Scientist: The target is an Rrf2 family protein from Bacteroidota, possibly just one domain of it.

Target sequence: MFSKTCEYALRAVIFLARQSEDGKRLSIKEIAKGIGSPEHFIAKILQGLSKKGFISSTKGPNGGFFLDENQKIQPIKDIIIEIDGNKIFSNCILGLSECTENHPCPMHHEFKPVREIIKNLLDRYTLNHFIEDKKLNTTFLTDKINYN

Starting minibinder: SDEEAEAAEAEMEEGMTLAQLEALLRVALETMRLVDELEALIEFYERMTAGSDDPEIKAAIAKDYRLVDIARRRLDRKEARLRRFIARRRAENQ

Predicted complex (target, then binder):
């Protein structure tokens, strides 16, 4: 359901949030190593997220990426929407371009309440919740099934 | 209504091959597992907010549990219908 870019972005931000508790700044290299991503791929993601204010950065020999306290309490949904837009809330899980009341897939009736639960949870959960509960990470990031 | 939506889905299923029906059953079963995981997250949020008396939090949690119930009932009926169609197609295909 999440794009590859979005999954790596969320992993990077969660890793950064966990590692920056003591004011630590992390380089692109450190983040890429921590999440198992090529540096070039994650560098573009991190720079984009920083430009949009989802994460922070400083320059210089002690510089790097970090999260401030306001960034840790932002809903996780806001990062997802920035990268993937509203696709996870409207697209058909079966891979059709759209699954709506006007254009229902074979699972539309069953997926509708499920999508609403996901939306409600993502509206309430922040990065701090993901730091505290590994189950959230497993449910949303690593074991999502693509039902094409 | 539920009856109308399910009748429309059953009409689509009537036109499916055995392989398509079996794939759709797998999706329904995986969706049931996802609902179980989502309920666990609702329970976690409920525990995290147990000290709050904010009525909006309580109403949001109650709404999400109702959605879990709706999803489970719809998925149970879907599974049962798909298994009936699969059994019929298997009998036809020998």

Colleague: Every structure and effect here is computed, with no binding measurements behind it.

Scientist: Say we engineer Glu9Lys/Asp64Leu/Leu75Ile into the binder. Glu9 touches the target's Pro106 and His109, Asp64 hydrogen-bonds to its Asn120 and salt-bridges to its Arg124, and Leu75 rests on its Glu110. Gain, loss, or no real change in predicted binding?

Colleague: A large predicted loss, so the starting design remains the parent, our best so far. The variant cannot be placed reliably on the target. Leucine cannot make Asp64's polar bonds, which may matter, but any of the swaps could contribute.

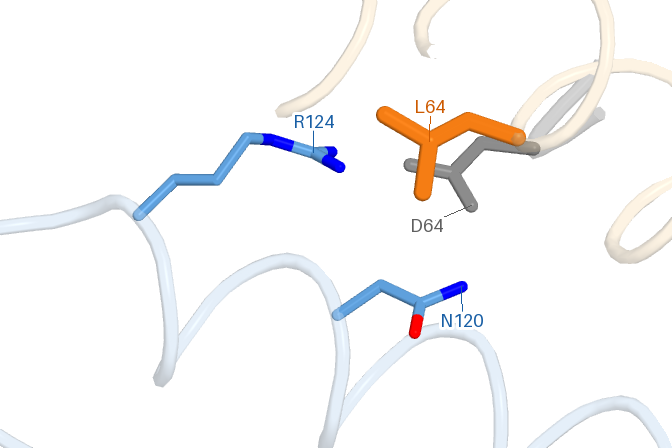
Asp64Leu overlaid on the parent's pose near target Asn120 and Arg124, with the old side chain gray, the new one orange and target residues blue. These views use one predicted model apiece and draw its polar contacts as dashes; the text counts only contacts that most of the models share.

Scientist: Is Val68Ile/Arg74Leu predicted to be favourable or unfavourable? Val68 grazes the target's Ile117, while Arg74 hydrogen-bonds to its His109 and lies against its Glu110.

Colleague: Neither; it looks neutral, and the parent stays. Ile68 reaches Ile117 properly, and Leu74 packs against the target's His109, Glu110 and Pro113. The added packing may offset the lost hydrogen bonds.

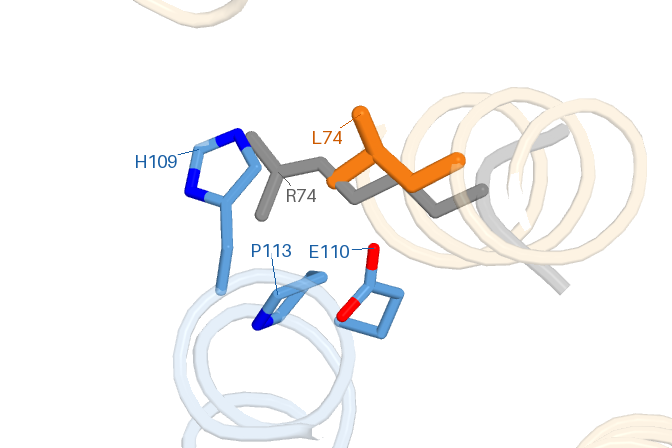
Arg74Leu beside target His109, Glu110 and Pro113.

Scientist: How does Glu6Leu/Ile42Leu/Arg74Leu compare with the parent in predicted affinity? Glu6, like Arg74, hydrogen-bonds to the target's His109, and Ile42 only skims its Ile117 and Leu121.

Colleague: It matches the parent closely and isn't kept. Leu42 settles against the target's Leu121, but Leu6 and Leu74 both let go of His109. Those hydrogen bonds seem dispensable here.

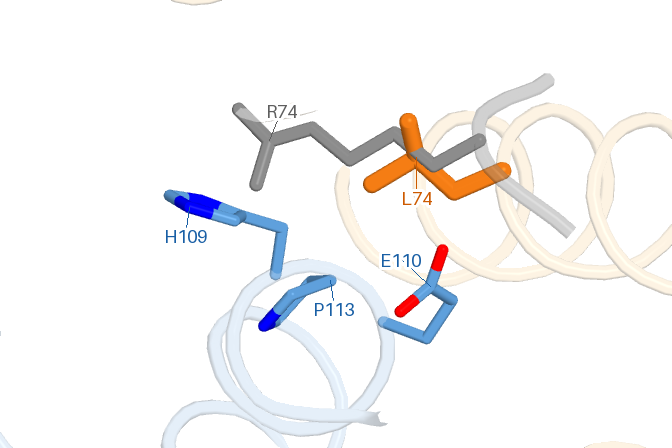
Arg74Leu with target His109, Glu110 and Pro113 nearby.

Scientist: Is Glu30Gly/Leu41Met modelled as tighter or looser? Glu30 has no lasting target contact, while Leu41 sits among the target's Leu121, Leu136, Thr139 and Phe140.

Colleague: Neither, so the parent stands. Gly30 also stays clear of the target, and Met41 keeps those neighbours except Thr139. One flexible, greasy side chain can apparently stand in for another.

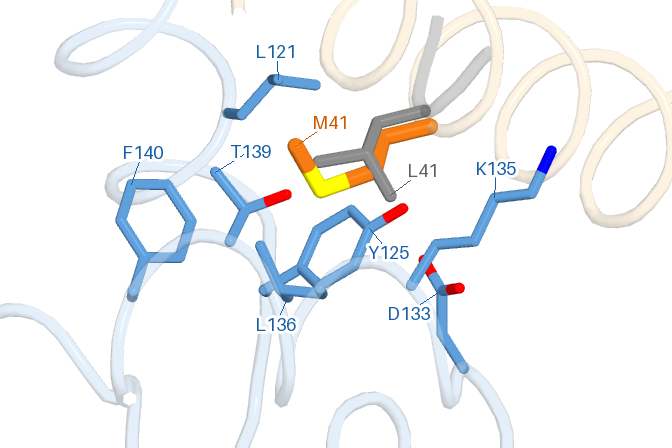
Leu41Met among target Leu121, Tyr125, Leu136, Thr139 and Phe140.

Scientist: Is Asp2Glu/Lys78Arg predicted to bind worse? Asp2 touches the target's His109. Lys78 salt-bridges to its Glu110, hydrogen-bonds to its Pro106 backbone and leans on its Met107.

Colleague: No, about equally in the prediction, and we keep the parent. Glu2 still meets His109, and Arg78 retains both polar links while leaving Met107. Each swap conserves charge, which probably explains the similar result.

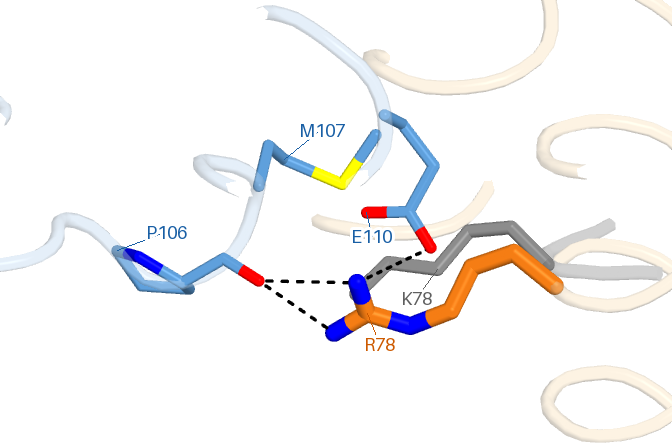
Lys78Arg next to target Pro106, Met107 and Glu110.

Scientist: How would modelled binding shift with Glu37Lys/Lys63Gly? Glu37 just brushes the target's Thr139, and Lys63 forms a salt bridge with its Glu116.

Colleague: It is predicted not to shift, so nothing carries forward. Neither new residue holds onto the target, suggesting that the old contacts, salt bridge included, contribute little.

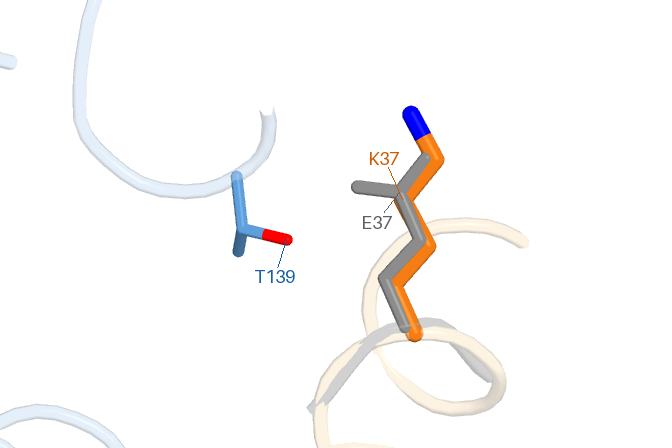
Glu37Lys near target Thr139.

Scientist: Say we introduce Met12Phe/Met48Gln/Leu75Ile. These residues rest on the target's Pro106, His129 and Glu110, respectively. Gain, loss, or no real change?

Colleague: No real change is predicted, and the parent stays. Phe12 and Ile75 keep the same partners, while Gln48 loses His129. With Leu75Ile tolerated here, suspicion for the first round's loss moves toward the other two swaps.

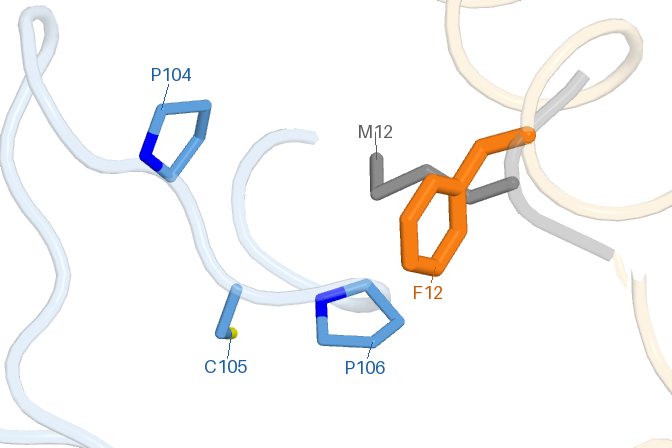
Met12Phe beside target Pro104, Cys105 and Pro106.

Scientist: Is Thr31Ser/Leu38Arg/Leu41His favourable or unfavourable? Thr31 contacts the target's Phe111, Leu38 its Ile117, Ile118 and Leu121, and Leu41 the patch around its Leu136 and Phe140.

Colleague: Strongly unfavourable in the prediction, with no trustworthy pose, so it is dropped. A likely cause is putting charged and polar groups against a hydrophobic surface, where they shed water without finding good partners. The swaps' shares can't be separated.

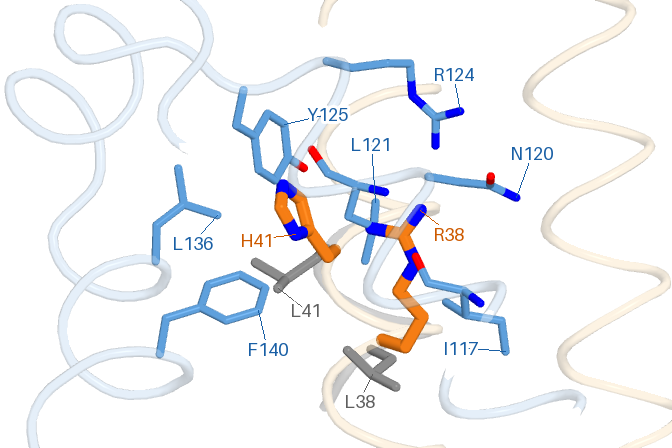
Leu38Arg and Leu41His overlaid on the parent's pose near target Ile117, Leu121, Tyr125, Leu136 and Phe140.

Scientist: How does Thr31Met/Arg74Leu compare with the parent? Again, Thr31 lies on the target's Phe111, and Arg74 bonds to its His109.

Colleague: Its predicted affinity is much the same, so the parent holds. Met31 spreads across the target's Ile93, Met107, Glu110, Phe111 and Val114, while Leu74 again trades hydrogen bonds for packing. The contacts don't explain why the wider coverage brings no gain.

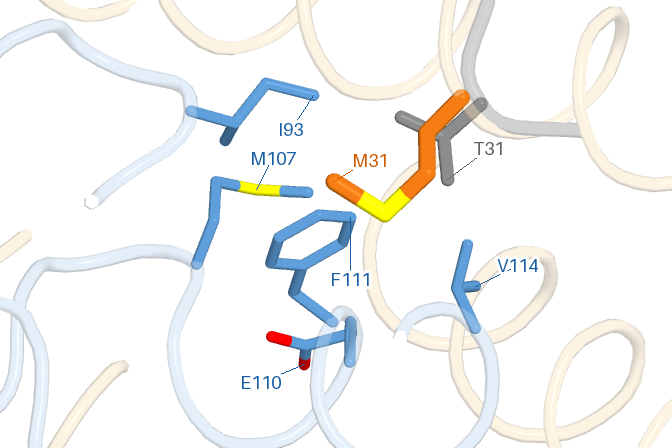
Thr31Met among target Ile93, Met107, Glu110, Phe111 and Val114.

Scientist: Is Leu34Trp/Glu37Asp/Phe44His expected to be tighter or looser? All lie on the binder's second helix. Leu34 skims the target's Val114 and Ile118, Glu37 brushes its Thr139, and Phe44 rests against its Asp133.

Colleague: Much tighter, as modelled, and this becomes the parent. Trp34 packs against the target's Met1, Ile93, Phe111 and Ile118. Asp37 fits along its loop from Thr138 to Phe140, hydrogen-bonding to Thr139's side chain and backbone. His44 hydrogen-bonds to its Tyr125 and contacts its Phe130, Asp133 and Leu136. The large indole plausibly fills spare hydrophobic space while the other two add well-placed polar bonds, though no swap can be credited alone.

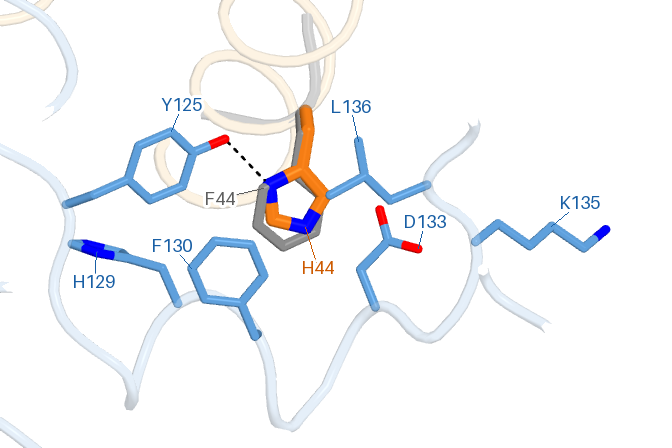
Phe44His among target Tyr125, Phe130, Asp133 and Leu136, with the old binder overlaid on the new pose.

Scientist: Is Asp37Ala/Arg47His/Met48Leu predicted to bind worse than this new parent? Asp37 holds the target's Thr139, Arg47 salt-bridges to its Asp133 and bonds to its Lys135 backbone, and Met48 touches its His129 and Asp133.

Colleague: Yes, far worse by prediction, so it is discarded. Ala37 hardly reaches Thr139, His47 loses its partners, and Leu48 keeps only His129. Removing two polar attachments to the same target loop probably costs a lot.

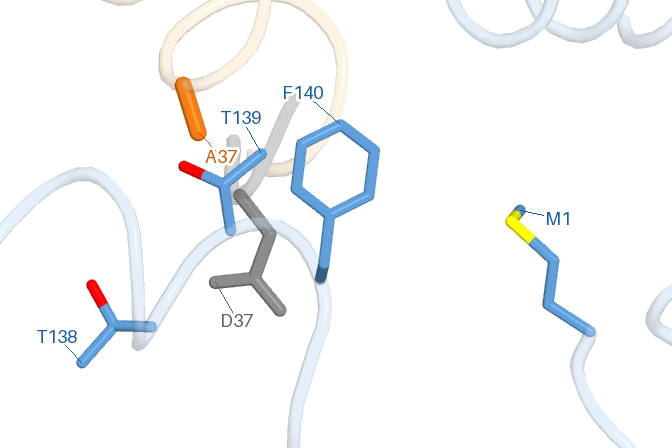
Asp37Ala near target Thr138, Thr139 and Phe140.

Scientist: How would computed binding shift with Leu24Ala/Arg74Gln? Leu24 covers the target's Leu94, Pro106 and Met107, and Arg74 engages its His109 and Glu110.

Colleague: Probably very little, going by the prediction, so the parent remains. Ala24 only grazes Met107, and Gln74 keeps a hydrogen bond to His109 but leaves Glu110. This end of the interface seems forgiving of smaller side chains.

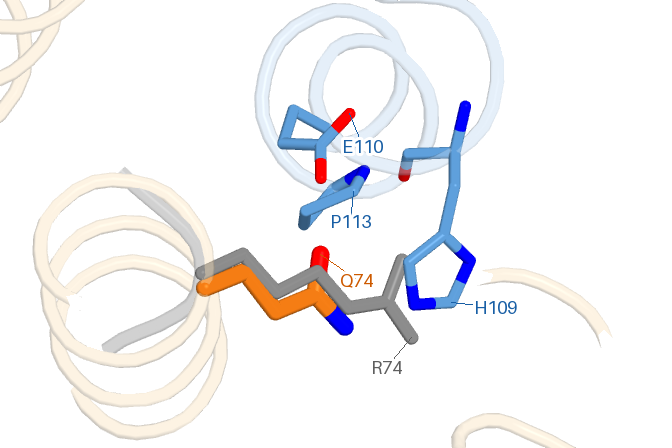
Arg74Gln beside target His109, Glu110 and Pro113.

Scientist: Say we make Tyr45Glu/Asp64Phe/Lys78Glu. Tyr45 lies against the target's Arg124, Tyr125 and His129, Asp64 bonds to its Asn120 and Arg124, and Lys78 pairs with its Glu110. Gain, loss, or no real change?

Colleague: A large predicted loss, and we keep the parent. Glu45 gains a salt bridge to Arg124 but gives up the aromatic packing. Phe64 replaces polar bonds with packing on the target's Asn120, Leu121 and Arg124, and Glu78 puts negative charge beside Glu110. Each could hurt. Both hydrophobic replacements for Asp64 now coincide with large losses, though neither comes alone.

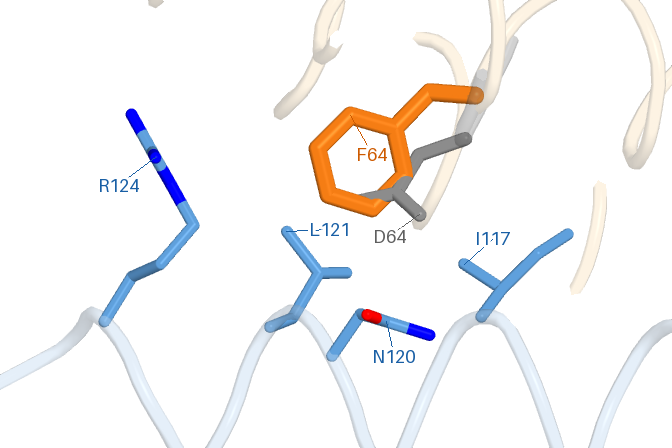
Asp64Phe near target Asn120, Leu121 and Arg124.

Scientist: Is Glu9Gln/Trp34Met/Asp37Arg favourable or unfavourable? Glu9 touches the target's Pro106 and His109 near its Glu110, Trp34 fills the patch around its Ile93 and Phe111, and Asp37 bonds to its Thr139.

Colleague: It is predicted to be unfavourable and isn't adopted. Gln9 hydrogen-bonds to Glu110, and Arg37 keeps a bond to Thr139's backbone and finds the target's Asp143. But Met34 touches only the target's Phe111 and Val114, and the close loop packing at binder position 37 is gone. Those losses may outweigh the new bonds.

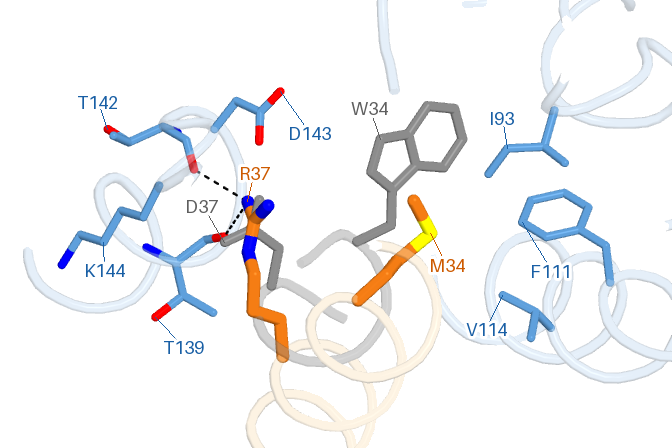
Asp37Arg and Trp34Met with target Ile93, Phe111, Val114, Thr139 and Asp143.

Scientist: How does Met16Leu/Asp37Arg/Leu41Phe compare with the parent? Met16 touches the target's Pro106, Asp37 holds its Thr139, and Leu41 nestles among its Leu121, Tyr125, Leu136 and Phe140.

Colleague: It falls short in predicted affinity, so the parent stays. Leu16 and Arg37 make no lasting contact, and Phe41 loses Leu121. Every variant that gives up Asp37 fares worse, suggesting that its short reach and hydrogen bonds suit this loop, although other swaps always accompany the change.

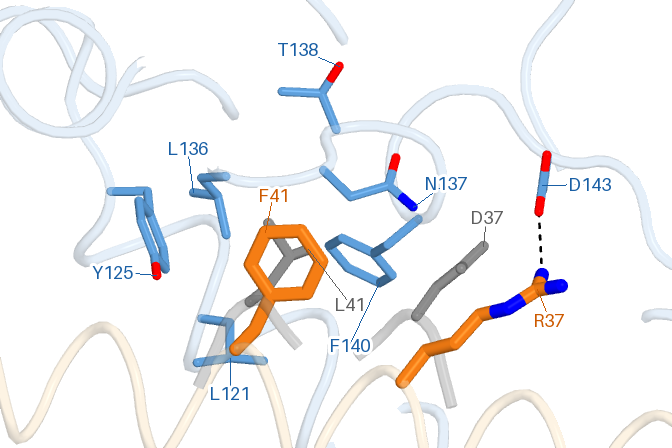
Leu41Phe and Asp37Arg near target Leu121, Tyr125, Leu136, Thr138 and Phe140.

Scientist: Is Ala8Pro/Thr31Val modelled as tighter or looser? Ala8, in the binder's first helix, has no regular target contact, and Thr31 touches the target's Phe111.

Colleague: Tighter in the prediction, and it becomes the parent. Val31 contacts the target's Ile93, Phe111 and Val114. Exchanging threonine's hydroxyl for a methyl plausibly suits that greasy patch while preserving shape. Methionine brought no gain there in a different background, so hydrophobicity alone may not suffice. Pro8 still makes no steady contact, but an indirect effect can't be excluded.

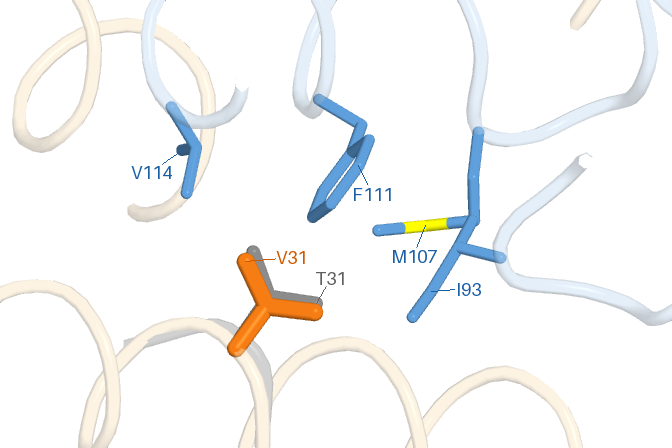
Thr31Val among target Ile93, Met107, Phe111 and Val114.

Scientist: Which design comes out best overall?

Colleague: That one, carrying Ala8Pro/Thr31Val/Leu34Trp/Glu37Asp/Phe44His. It is predicted to bind far better than the starting design, with a confidently modelled interface.

Final sequence: SDEEAEAPEAEMEEGMTLAQLEALLRVALEVMRWVDDLEALIEHYERMTAGSDDPEIKAAIAKDYRLVDIARRRLDRKEARLRRFIARRRAENQ

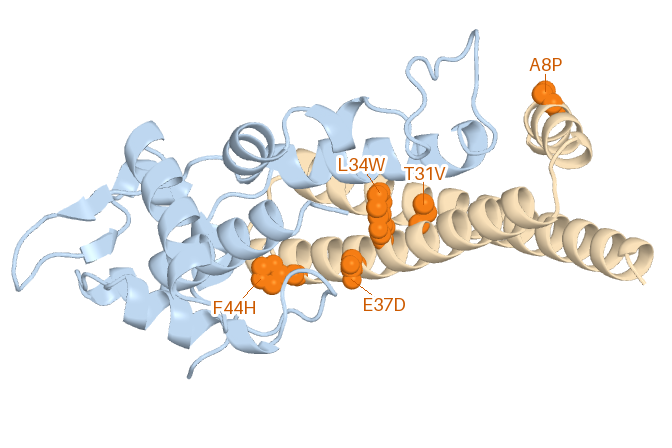
The whole final complex, with the target pale blue, the binder pale orange and side chains that differ from the start as orange spheres.

Scientist: So what does this target want from a binder?

Colleague: The predictions favor a hydrophobic strip along the binder's second helix. That means compact valine at 31 and bulky tryptophan at 34 against the target's Ile93 and Phe111, leucine at 38 against its Ile117, Ile118 and Leu121, and leucine or methionine at 41 against its Leu136 and Phe140.

Around that strip they favor specific polar pairings: binder Asp37 with target Thr139, His44 with Tyr125, Arg47 with Asp133, and Asp64 with Asn120 and Arg124. They also support an aromatic residue at binder position 45 and a positive charge at 78, facing the target's Glu110. Binder positions 24, 63 and 74 look more permissive.

Since the swaps come in groups, these preferences are inferences. They argue against charged or polar side chains at binder positions 38 and 41, shrinking Trp34, replacing Asp37, making position 64 hydrophobic, or putting an acid at 78.